Side-chain requirements of a minibinder against a bacterial CENP-V/GFA domain-containing protein

A tryptophan ends the chain of the target, a bacterial CENP-V/GFA domain-containing protein, offering both a broad aromatic face and backbone groups for hydrogen bonding. A 78-residue minibinder modelled against this site was varied by substitution, each variant being built on and compared with the best design so far, the current lead. Every structure and binding effect described here was predicted by computation, not measured.

Target sequence: MSTIATCYCGGTRIELPEAPTEATQCTCTWCTKSGGLWAYYDVGGPRILSDTYGAVYSPVSPLHEHHFCTRCGCTTYGVSPDYSLEDTAVPERKKMAINVKILDDYQLMQSLPVNVIDGRNLW

Starting binder: GEPNPEDMNDEELERELVRLIAESRALVDEVGDSNPEAAELARQFDQIVQHGPHFSSLRGLIRNLREILARLEAIAAQ

Initially, binder helices 2 and 3 and their connecting loop gathered around target Trp123, while helix 1 lay against target Tyr83 and its loop. Substitutions always refer to the binder.

1. His51→Val/Ser56→Ile/Leu58→Asp was predicted to weaken binding. Binder His51 had hydrogen-bonded to target Tyr40 and, like binder Ser56, rested against target Trp123. Valine could not supply that bond, but no reliable model of the complex emerged to show which substitution mattered.

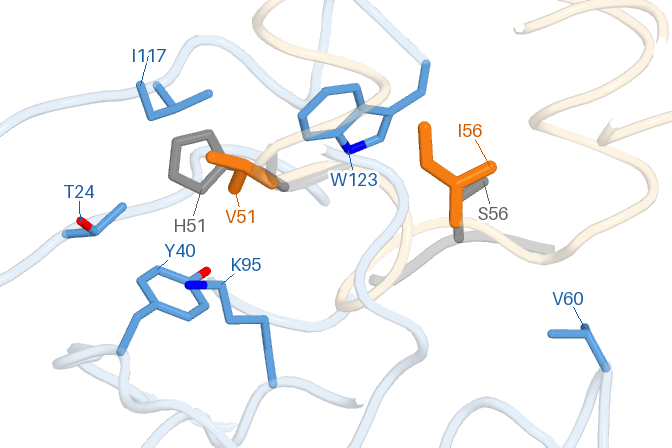
His51→Val and Ser56→Ile near target Tyr40 and Trp123, with old side chains gray, new ones orange and target residues blue. Each close-up shows one of several predicted models, with close polar atoms joined by dashes; the description keeps to bonds found in a majority of the models.

2. Glu14→Trp/Gln44→Ser gave a predicted loss. Binder Glu14 had touched target Leu63 and Val90, and binder Gln44 had met target Leu122. Tryptophan may have been too large or serine too short, although the variant's placement was uncertain.

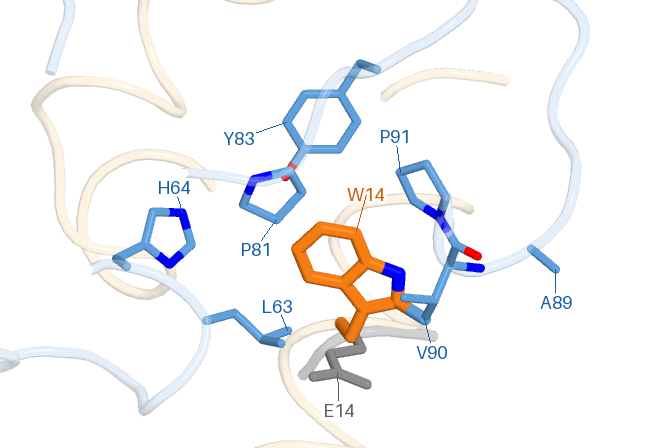
Glu14→Trp beside target Leu63, His64 and Val90.

3. Arg25→Pro/Leu58→Val was predicted to bind more weakly. Both original residues only grazed the target, and the new contacts could not be established. Proline, lacking a backbone amide hydrogen, may have disturbed helix 1.

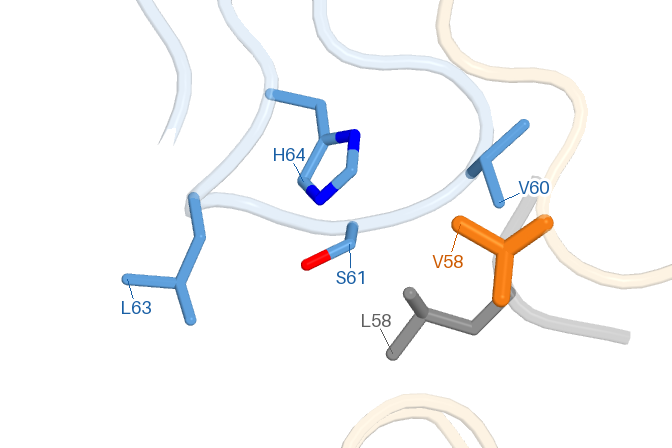
Leu58→Val near target Val60 and Ser61.

4. Leu17→Arg/Ile48→Val/Gln50→Asn weakened predicted binding. Binder Leu17 had lain against target Tyr83, and binder Ile48 against target Leu122 and Trp123. Adding charge to one hydrophobic contact and trimming another were plausible costs, though no dependable structure was available to confirm either.

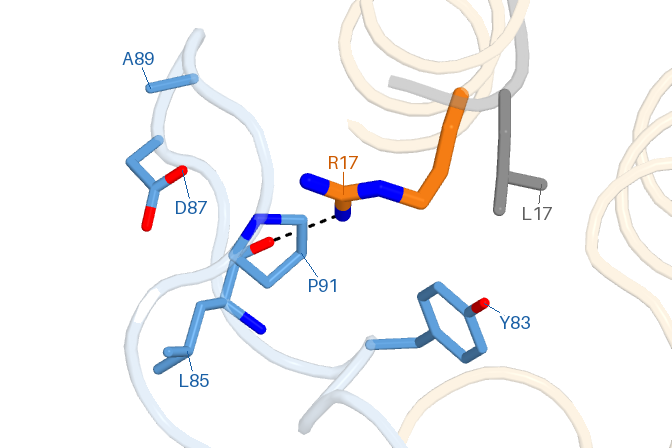
Leu17→Arg beside target Tyr83 and Leu85.

5. Leu17→Ala/Asn64→Pro produced a predicted loss, leaving the starting design as the current lead. Alanine shortened a side chain that had reached target Tyr83, while proline in helix 3 replaced a hydrogen-bond partner of the target Leu122 backbone. How this variant would sit remained unresolved.

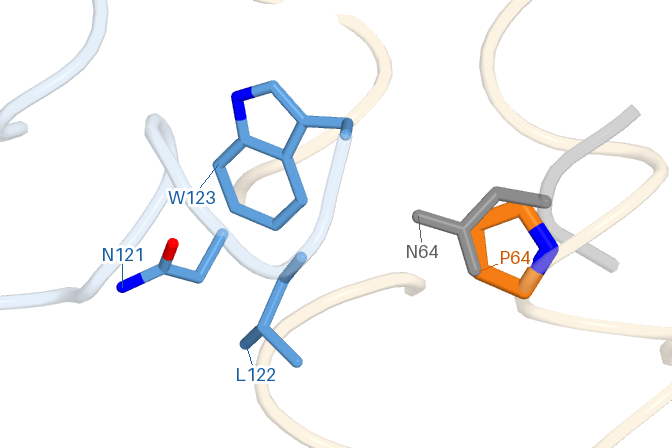
Asn64→Pro near target Asn121, Leu122 and Trp123.

6. Gln50→Asn/Ser56→Thr was predicted to bind far more tightly and became the current lead. Binder Asn50 preserved a backbone hydrogen bond to target Lys95. Where serine had simply touched target Trp123, threonine hydrogen-bonded to its backbone and, with an added methyl group, met target Cys28 and Trp30. Neighbours also shifted: binder Pro53 left target Tyr83 for the strand surface around Ala97, and binder Phe55 moved to target His64, Tyr83 and Trp123. The contacts suggested a role for threonine, but neither substitution was tested alone.

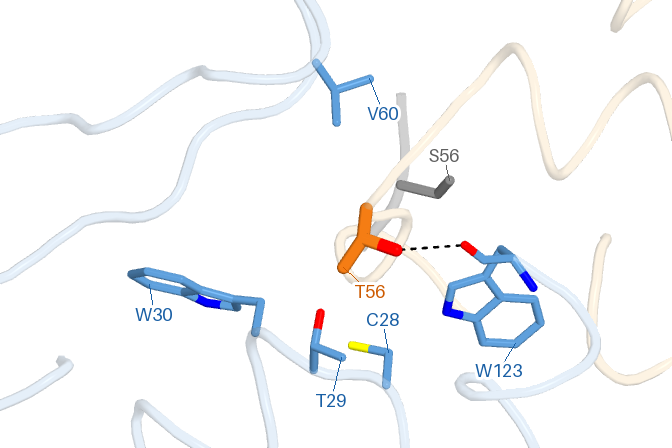
Ser56→Thr beside target Cys28, Trp30 and Trp123.

7. Asp10→Asn/His51→Tyr/Asn64→Tyr brought a large predicted loss. Binder Tyr51 gained a hydrogen bond to target Asn115, but position 64 gave up its bonds to the backbone of target Asn121 and Leu122. In helix 1, position 10 loosened from target Ser61, and binder Glu14 lost its bonds to target His64 and Tyr83. These polar losses probably outweighed the gain.

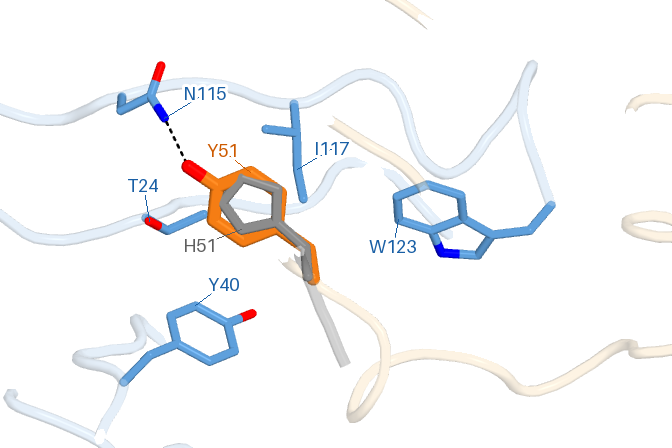
His51→Tyr among target Thr24, Tyr40 and Asn115.

8. Gln47→Trp/Pro53→Tyr/Phe55→Val was predicted to weaken binding. Binder Tyr53 formed hydrogen bonds with target His66 and Ser80. However, tryptophan forfeited glutamine's bond to the target Asp118 backbone, and valine no longer reached target His64 or Tyr83, which may have cost more.

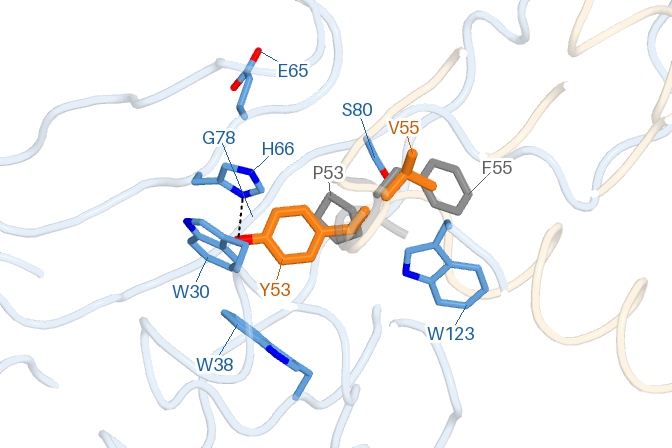
Pro53→Tyr and Phe55→Val near target Trp38, His66 and Trp123.

9. Leu17→Ile/His51→Phe/Pro53→Val yielded a predicted gain, and all three substitutions passed into the current lead. Binder Ile17 stayed on target Tyr83, while binder Phe51 added target Trp123 to its contacts with Tyr40 and Ile117. Binder Val53 reached target Tyr40 and made a backbone hydrogen bond to target Ser80, plausibly using the amide hydrogen that proline lacks. Binder Gly52 and Thr56 also gained backbone bonds, to target His64 and Trp123 respectively. Both aromatic packing and backbone bonding may have contributed.

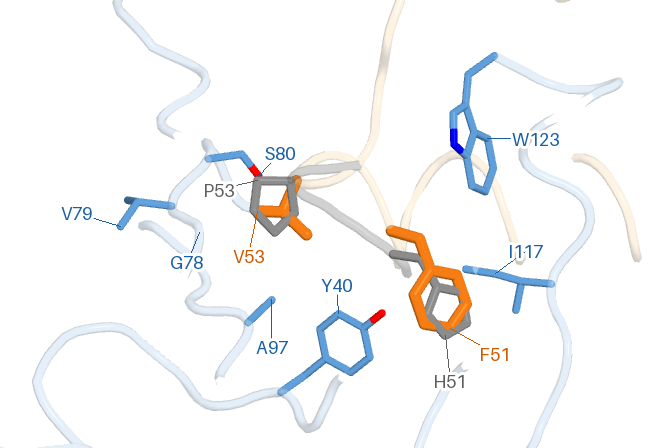
Pro53→Val and His51→Phe among target Tyr40, Ser80, Ile117 and Trp123.

10. Glu14→Leu/His54→Val was predicted to bind much more weakly. Binder Glu14 had hydrogen-bonded to target Ser61, His64 and Tyr83, which leucine merely brushed. Binder His54 had nestled among target Cys26, Cys31, Trp38, Tyr40 and Trp123, bonding to the last two, whereas valine met only target His66. Two polar anchors appeared to have gone together.

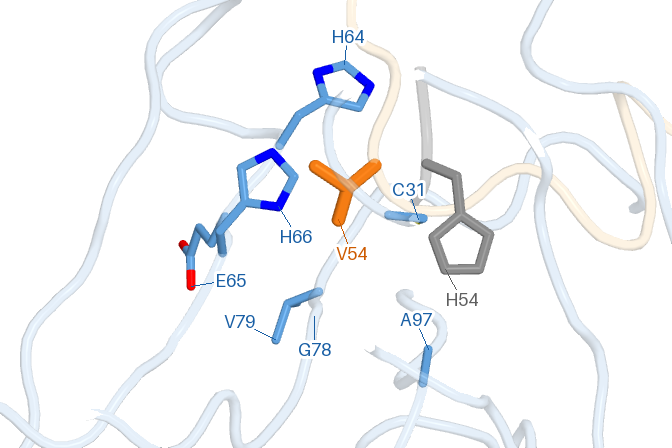
His54→Val near target Cys31 and His66.

11. Ile17→Tyr/Arg25→Ser caused a large predicted loss. Tyrosine still contacted target Tyr83, but binder Ile21 no longer did, perhaps through crowding. Arginine had hydrogen-bonded to the backbone of target Tyr83 and Ser84 and lain against Glu86; serine, apparently too short, made no lasting contact.

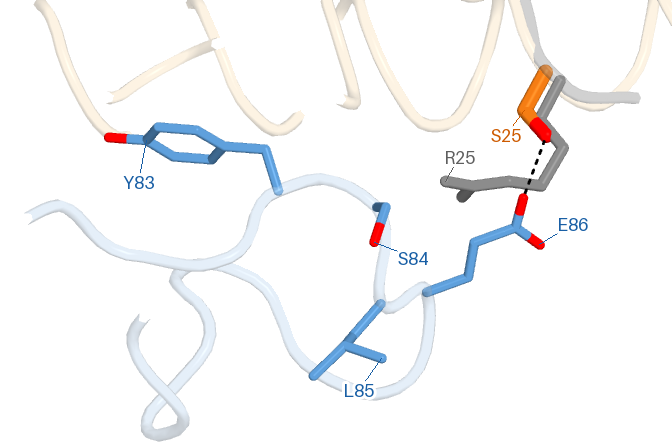
Arg25→Ser opposite target Tyr83, Ser84 and Glu86.

12. Val53→Pro/Thr56→Ser, which restored two starting residues, was predicted to weaken binding. Proline lost the backbone bond to target Ser80. Serine retained target Cys28 and one bond to Trp123, but not the bond between the two backbones. This was consistent with main-chain bonding helping to hold the segment in place.

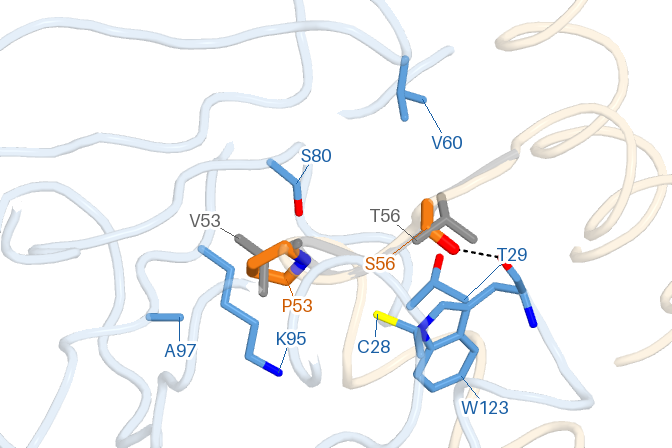
Val53→Pro and Thr56→Ser near target Cys28, Ser80 and Trp123.

13. With Phe51→His/His54→Phe/Leu58→Phe, predicted binding weakened sharply. Binder Phe54 occupied much the same pocket as histidine but could not hydrogen-bond to target Tyr40. Binder His51 bonded to that tyrosine instead, and binder Phe58 spread onto target Ser61 and His64. Helix 1 meanwhile lost packing against target Ser61, Leu63 and Tyr83, possibly displaced by the larger residue at 58.

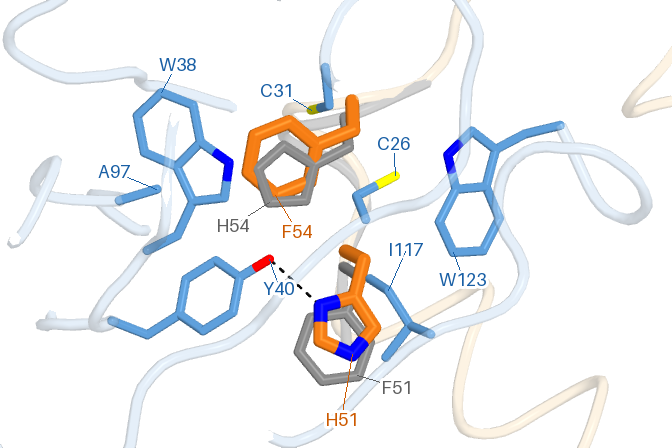
His54→Phe and Phe51→His among target Cys26, Trp38, Tyr40 and Trp123.

14. Phe51→Tyr/Leu61→Tyr was predicted to bind far more weakly. Binder Tyr61 settled against target Trp123, while binder Tyr51 left it and touched target Thr24. Binder Gly52 and Val53 lost their backbone bonds to target His64 and Ser80, suggesting that the added bulk had shifted the end of helix 2.

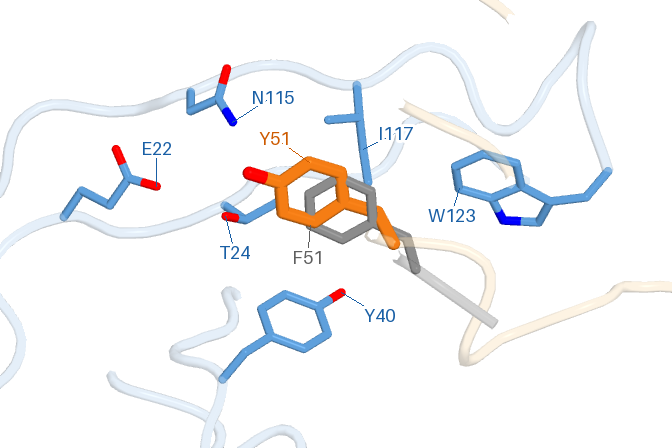
Phe51→Tyr beside target Thr24, Tyr40 and Ile117.

15. Val18→Leu/Thr56→Ala/Leu58→Pro led to a large predicted loss. Binder Leu18 added contact with target Tyr83, but alanine surrendered both bonds to target Trp123 and touched only Trp30. Proline remained on target Val60, although binder Glu14 lost its bonds to nearby target Ser61 and His64. Extra hydrophobic contact seemed a poor exchange for these bonds.

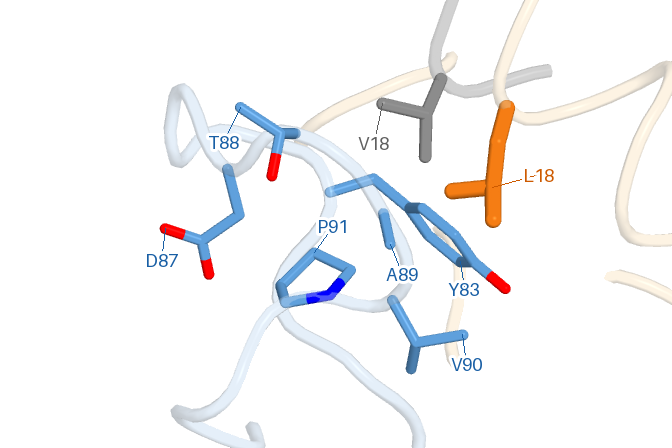
Val18→Leu near target Tyr83, Ala89 and Val90.

16. Glu14→Leu/Val53→His was predicted to weaken binding. Histidine kept the backbone bond to target Ser80 and added bonds to target Glu65 and His66. Leucine again lacked glutamate's hydrogen bonds, and binder Asp29 approached the similarly charged target Glu86; either could have outweighed those additions.

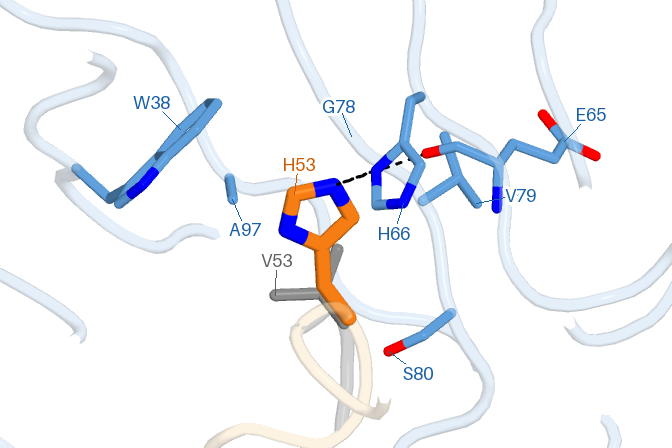
Val53→His among target Trp38, Glu65, His66 and Ser80.

The best design overall was variant 9, which carried Leu17→Ile/Gln50→Asn/His51→Phe/Pro53→Val/Ser56→Thr. It was predicted to bind far more tightly than the starting design, and its interface was modelled with confidence.

Final binder: GEPNPEDMNDEELEREIVRLIAESRALVDEVGDSNPEAAELARQFDQIVNFGVHFTSLRGLIRNLREILARLEAIAAQ

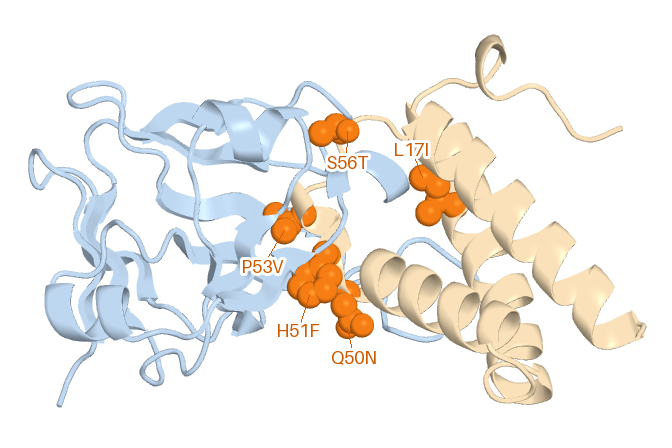
The final complex, with the target pale blue, the binder pale orange and side chains differing from the start as orange spheres.

Because substitutions were always combined, the preferences of individual positions remained inferences. The predictions favored an interface centred on binder positions 51 to 56. This meant a nonpolar aromatic ring at 51 against target Tyr40, Ile117 and Trp123, a compact residue at 53 with its backbone free to bond to target Ser80, and histidine at 54 to both fill the pocket and bond to target Tyr40. Phenylalanine at 55 bridged target aromatic residues, and threonine at 56 engaged the backbone of target Trp123.

Along helix 1, the predictions favored glutamate at 14 and arginine at 25 as polar anchors, flanking branched aliphatic residues at 17, 18 and 21. Amide side chains at binder positions 47 and 64 supplied further bonds to the target backbone. They disfavored variants with tyrosine at 51, added helical prolines, or hydrophobic replacements for these hydrogen-bonding side chains, even where new contacts appeared.